Client: The target is an ArnR1-like winged helix-turn-helix domain-containing protein from Methanosarcinaceae.

Target sequence: MKRRSRTDIAVDILRVAMNGAKKTHIVYEVNLNFNIAQKYLEMLKEKELIRHENGIFITTDKGKVFQEMAKELKL

Starting minibinder: SDPKNVRRLVEILNKSNPRQAIMALFEFALDNVMTVRLVEIALEGVESVKNKEVREYIKKYLRKFLKNEKAREAAQ

Structure prediction before any mutation:
Amino acid sequence: MKRRSRTDIAVDILRVAMNGAKKTHIVYEVNLNFNIAQKYLEMLKEKELIRHENGIFITTDKGKVFQEMAKELKL
Amino acid sequence: SDPKNVRRLVEILNKSNPRQAIMALFEFALDNVMTVRLVEIALEGVESVKNKEVREYIKKYLRKFLKNEKAREAAQ
């Protein structure tokens, strides 16, 4: 059973948050526990890849470059 | 956001196939804030990457980061 990398998890969070997502939606869709998801969301916000407004996480324009890179890797 | 992080990235890129290189850029962007300054230093540093395919892929995405950051700064 292959363990997901930090990069895999970050890409999945940014994909889910593309049009805005609550933390609980991200936890559920990315299959994380709440504490791990919080740590990733804090890191992604610090790195300016996601923003947080009124309980909604939204992938930034910088975060969208990540998603373009991720799509290329699936080719 | 230290220039030595770019040196480390370039060392990794010189050992990487294109897939590994994009993964290294993911890690770089998770370890650093991708500011205009850092991305410009990275663009200069990646010119020394020997594998043309790797170099051009990484430059492509670094330019996208740079374009977005410059547009954001101009709008402020």
């Amino acid at each position: 059973m292959k363990r997901r990398s930090r990069t895999d998890i970050a890409v999945d969070i940014l994909r889910v948050a593309m049009n805005g997502a609550k933390k609980t939606h991200i936890v559920y869709e990315v299959n994380l526990n709440f504490n791990i998801a919080q740590k990733y969301l804090e890191m992604l916000k610090e790195k300016e890849l996601i923003r947080h407004e009124n309980g909604i996480f939204i992938t930034t324009d910088k975060g969208k470059v990540f998603q373009e890179m991720a799509k290329e890797l699936k080719l | 956001s230290d220039p030595k992080n770019v040196r480390r990235l370039v060392e990794i890129l010189n050992k990487s196939n294109p897939r590994q290189a994009i993964m290294a850029l993911f890690e770089f962007a998770l370890d650093n804030v991708m500011t205009v300054r850092l991305v410009e230093i990275a663009l200069e540093g990646v010119e020394s990457v020997k594998n043309k395919e790797v170099r051009e892929y990484i430059k492509k995405y670094l330019r996208k980061f740079l374009k977005n950051e410059k547009a954001r700064e101009a709008a402020q």

Consultant: Every structure and binding outcome we discuss is computed rather than measured.

Client: The first round puts Leu30→Asp into the binder. What happens?

Consultant: It ranks far worse than the parent sequence, meaning the best design so far. Leu30, on binder helix 2, rests against target Arg6, Ala10 and Phe66, whereas the variant cannot be placed reliably. Burying a carboxylate in that largely nonpolar patch is probably costly.

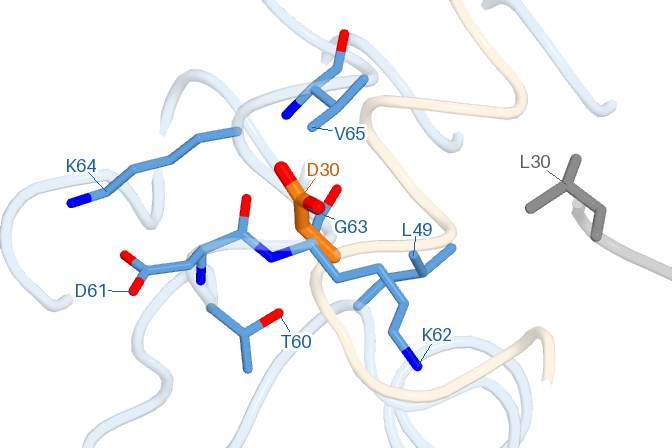
Leu30→Asp overlaid on the parent's pose, with the old side chain gray, the new one orange and target residues, including Leu49 and Lys62, blue. Each close-up shows one of several predicted models, with close polar atoms joined by dashes; some don't hold up in repeat predictions, and the text doesn't count them.

Client: What about Asp31→Glu, next door?

Consultant: That is a predicted loss. Both acids form a salt bridge with target Arg6 and a backbone hydrogen bond to target Lys47, so the contacts don't explain it. The longer side chain may fit less comfortably.

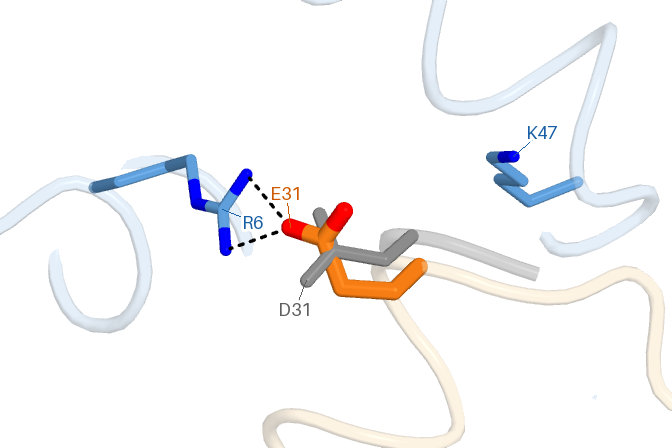
Asp31→Glu with target Arg6 and Lys47.

Client: And Asp31→Ala?

Consultant: It ranks worse. The backbone bond survives, but alanine cannot pair with target Arg6, a likely cost. Nearby, binder Leu30 trades target Ala10 for Met43, and binder Met23 leaves target Thr7.

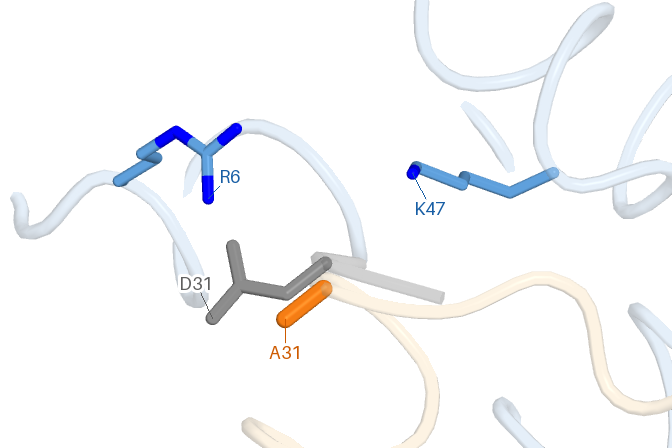
Asp31→Ala beside target Arg6 and Lys47.

Client: How does Met23→Tyr + Asp31→Tyr fare?

Consultant: Worse than the parent sequence. On helix 2, Tyr23 keeps target Thr7 and touches Leu75 instead of Leu73. Tyr31 lies against target Arg6 without the salt bridge. The missing charge may matter, though neither substitution is isolated.

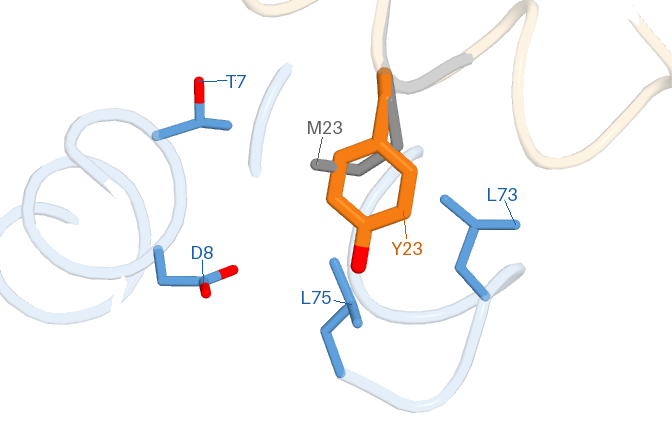
Met23→Tyr among target Thr7, Leu73 and Leu75.

Client: What does Val33→Tyr do in the binder's loop?

Consultant: It brings a predicted loss. Tyrosine keeps valine's contacts with target Lys47 and Glu48 and adds a hydrogen bond to Glu48. That leaves the loss unexplained, and shows that an extra hydrogen bond need not improve a design.

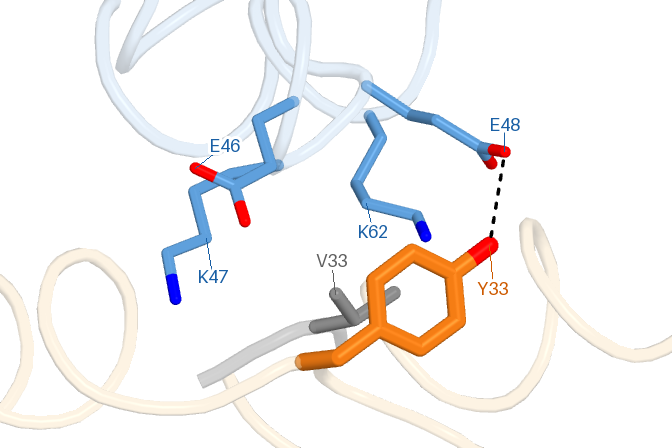
Val33→Tyr near target Lys47 and Glu48.

Client: And Asn32→Asp + Tyr57→Glu?

Consultant: The pair ranks far worse, with no dependable model of the complex. In the parent sequence, loop residue Asn32 only grazes target Lys47, while Tyr57, on helix 4, touches and hydrogen-bonds to target Glu72. A glutamate there could repel Glu72, but either substitution may contribute.

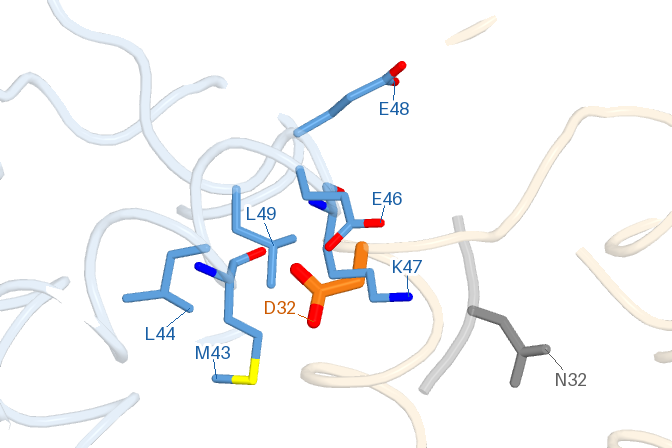
Asn32→Asp overlaid on the parent's pose, near target Lys47 and Glu48.

Client: What comes of Phe26→Trp + Glu27→Thr on helix 2?

Consultant: A large predicted loss. Phe26 nestles among target Thr7, Val11, Phe66, Met69, Ala70 and Leu73, while Glu27 pairs with target Arg6 and hydrogen-bonds to Thr7. The variant's placement is uncertain. Tryptophan may overfill the pocket, and threonine lacks the charge for a salt bridge.

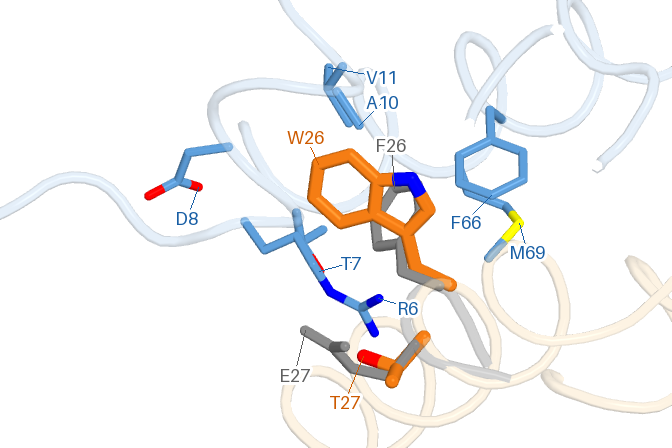
Phe26→Trp + Glu27→Thr on the parent's pose, with target Arg6, Thr7, Phe66 and Met69.

Client: How about Met23→Ile + Leu30→Tyr?

Consultant: This round ranks worse. Ile23 keeps target Leu73 but loses Thr7, and Tyr30 leaves target Arg6 while reaching Thr7, Met43 and Lys47. Binder Glu27 and Asp31 both lose their salt bridges to Arg6, suggesting that the new packing comes at its polar neighbors' expense.

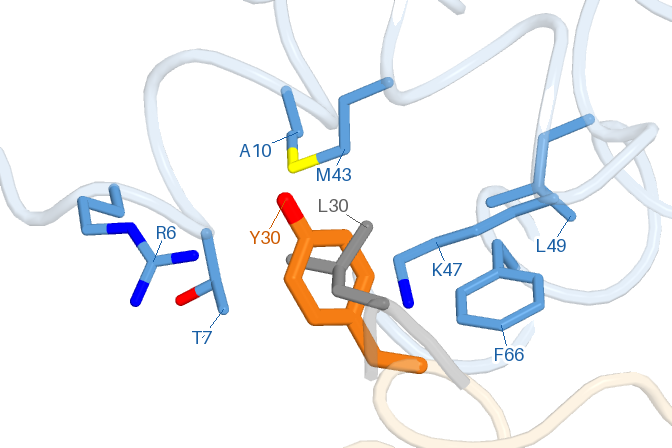
Leu30→Tyr among target Arg6, Met43, Lys47 and Phe66.

Client: What happens with Arg19→Leu?

Consultant: It ranks far worse and yields no trustworthy arrangement. Arg19, on helix 2, lies against target Leu73 and hydrogen-bonds to its backbone. Leucine's side chain cannot donate that bond, which may anchor this end of the helix.

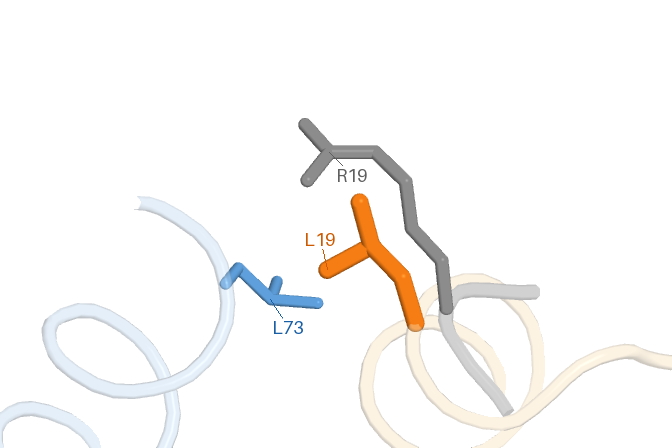
Arg19→Leu on the parent's pose, beside target Leu73.

Client: And Ala29→Glu?

Consultant: The predicted loss is large. Ala29, also on helix 2, sits against target Phe66, and the variant has no reliable placement. A long, charged side chain probably suits neither the space nor the aromatic surface.

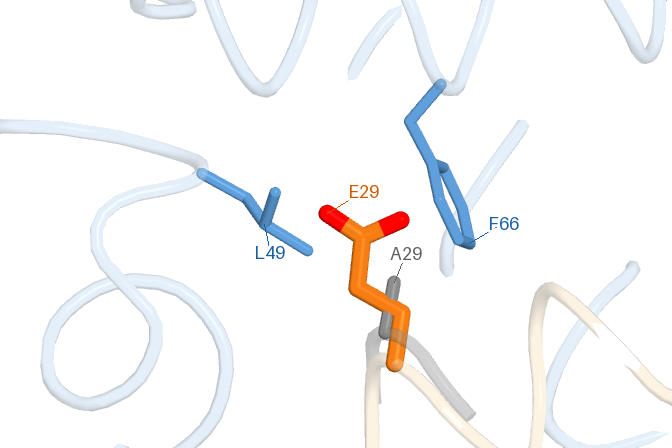
Ala29→Glu with target Leu49 and Phe66.

Client: Where does Asp31→His rank?

Consultant: Worse than the parent sequence. The backbone bond to target Lys47 remains, but binder positions 27, 30 and 31 all lose contacts with target Arg6. Taken together, the variants at 31 suggest that both aspartate's charge and its short reach matter.

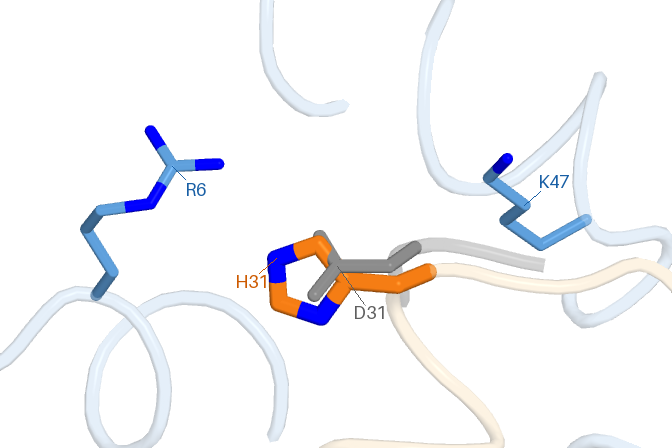
Asp31→His near target Arg6 and Lys47.

Client: What about Val33→Phe?

Consultant: It ranks worse. The ring still meets target Lys47 and Glu48, but binder Met34 loses its backbone hydrogen bond to target Lys62. Since tyrosine also loses, this loop position may prefer a compact side chain.

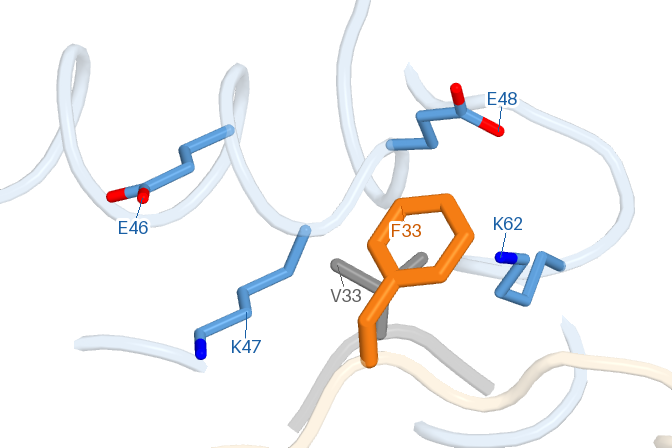
Val33→Phe with target Lys47, Glu48 and Lys62.

Client: How does Met23→Arg + Phe65→Asp compare?

Consultant: Far worse, leaving the variant's contacts uncertain. Met23 touches target Thr7 and Leu73, while Phe65, on helix 4, covers target Lys62, Val65, Phe66 and Met69. Replacing that ring with a small acid plausibly strips away hydrophobic packing, although Arg23 may share the blame.

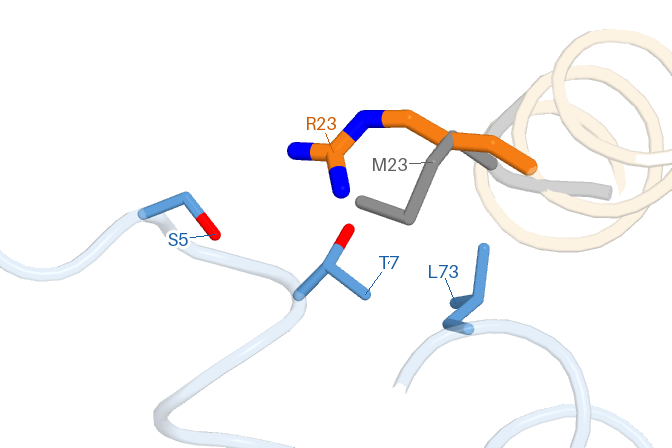
Met23→Arg near target Ser5, Thr7 and Leu73.

Client: And Leu30→Asp + Tyr61→Met?

Consultant: That gives a large predicted loss and no convincing complex. Tyr61, on helix 4, contacts target Glu68 and Met69 and hydrogen-bonds to Glu72. Because Leu30→Asp alone already ranks far worse, this round says little about methionine at 61.

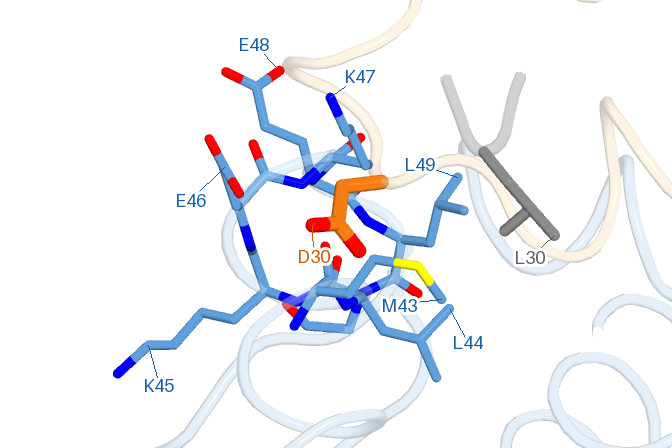
Leu30→Asp on the parent's pose, with target Met43, Lys47 and Leu49.

Client: What follows from Leu30→Met + Met34→Gly?

Consultant: The design ranks far worse and cannot be positioned with confidence. Met34 rests on target Lys62 besides making its backbone bond. Glycine may loosen the loop, and methionine may fill Leu30's patch less snugly, but the effects cannot be separated.

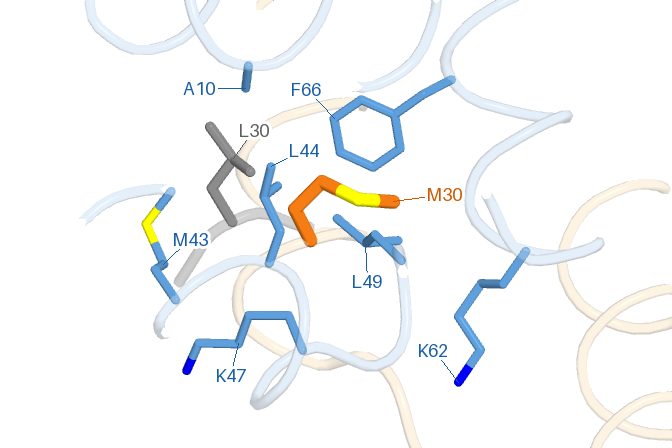
Leu30→Met on the parent's pose, among target Ala10, Met43 and Phe66.

Client: How about Arg19→Asp + Phe65→Tyr?

Consultant: A large predicted loss, again without a reliable placement. Aspartate, like leucine, cannot supply arginine's bond to the backbone of target Leu73. Tyrosine adds a hydroxyl to a ring facing mostly nonpolar target residues, though its own effect is unknown.

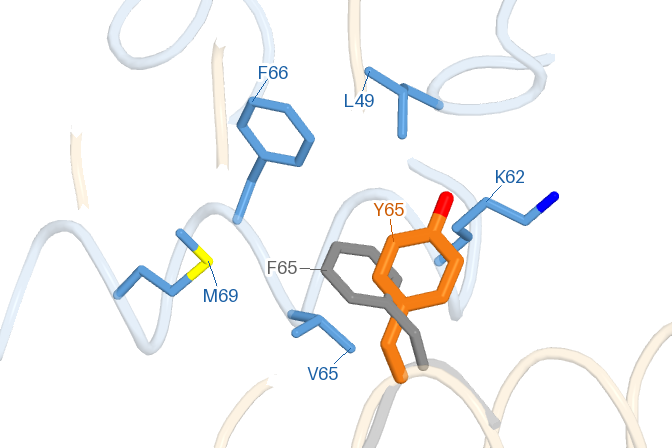
Phe65→Tyr on the parent's pose, with target Lys62, Val65, Phe66 and Met69.

Client: What does Met34→Trp + Glu69→Trp give?

Consultant: It ranks worse. Trp34 keeps only the backbone bond to target Lys62. On helix 4, Trp69 lies against target Asp61 and Lys62, giving up glutamate's salt bridge to Lys62. Farther away, binder Arg19 leaves target Leu73 and binder Ile22 leaves target Met69, so the added bulk may shift the binder.

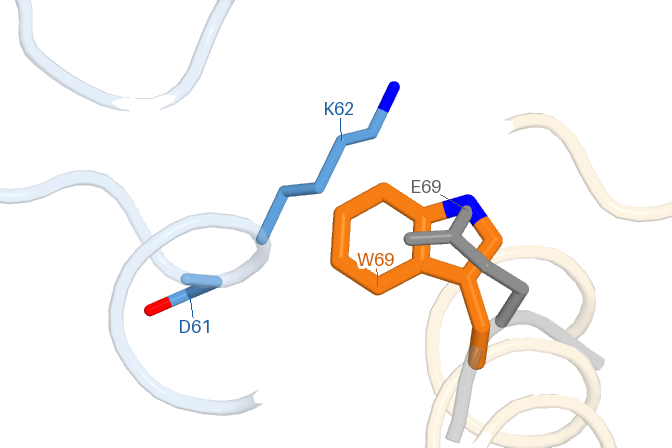
Glu69→Trp with the parent binder overlaid on the new pose, near target Asp61 and Lys62.

Client: And Asn68→Ala?

Consultant: It ranks far better and becomes the parent sequence. Asn68, on helix 4, touches target Asp61 and hydrogen-bonds to its backbone. Alanine gives up the bond and sits against both Asp61 and Lys62. Binder Leu30 gains target Met43 and binder Lys64 settles against target Glu68, while binder Met23 leaves target Thr7. A small, helix-favoring residue may allow a closer fit.

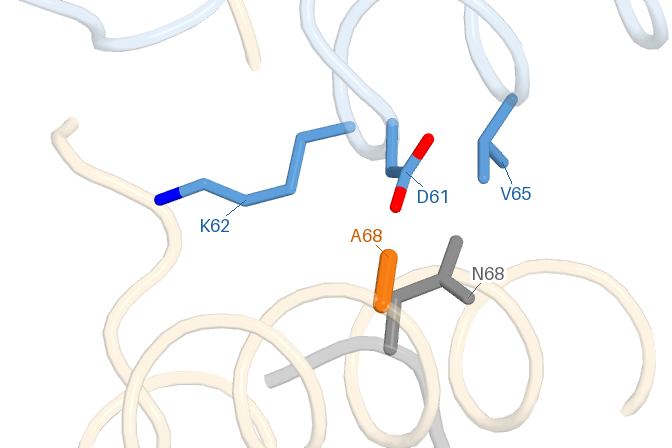
Asn68→Ala beside target Asp61, Lys62 and Val65.

Client: On that background, what about Tyr57→Val + Glu69→Ala?

Consultant: A predicted gain, and both are kept. Val57 loses the hydrogen bond to target Glu72 and scarcely reaches it, but binder Lys60 and Tyr61 engage that residue. Ala69 gives up the salt bridge to target Lys62, yet removes a negative charge near target Glu48, which binder Arg72 now touches. Relieved repulsion may help, though neither substitution is tested alone.

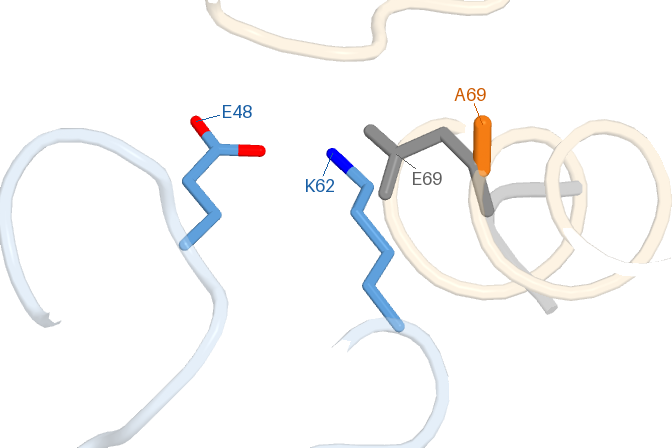
Glu69→Ala with target Glu48 and Lys62.

Client: Which design ranks best overall?

Consultant: The one carrying Tyr57→Val + Asn68→Ala + Glu69→Ala. It ranks far better than the start, and its interface is modelled with confidence.

Its sequence: SDPKNVRRLVEILNKSNPRQAIMALFEFALDNVMTVRLVEIALEGVESVKNKEVREVIKKYLRKFLKAAKAREAAQ

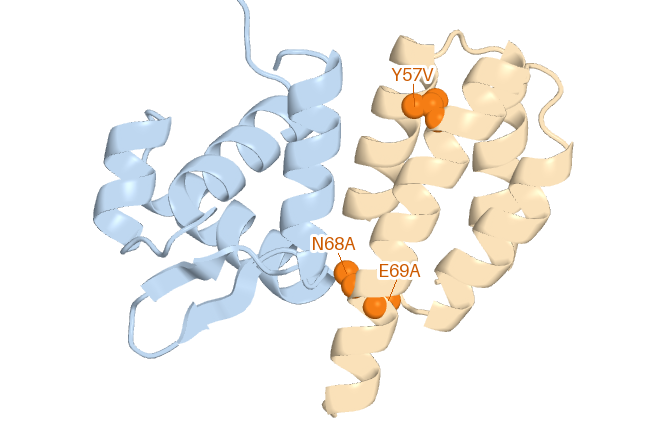
The whole final complex, with the target pale blue, the binder pale orange and side chains that differ from the start as orange spheres.

Client: So what does this target want from a binder?

Consultant: The predictions favor a hydrophobic center, with binder Phe26 and Phe65 against target Phe66 and Met69, flanked by small Ala29 and aliphatic Leu30. Around it, they favor binder Arg19 bonding to the backbone of target Leu73, binder Glu27 and the short Asp31 pairing with target Arg6, and binder Lys60, Lys64 and Arg72 facing target Glu72, Glu68 and Glu48, respectively.

Compact residues are preferred at binder positions 33 and 68, and at 57 and 69 when changed together. The predictions argue against acids in the hydrophobic center, aromatic rings at 33, and replacing Arg19 or Asp31.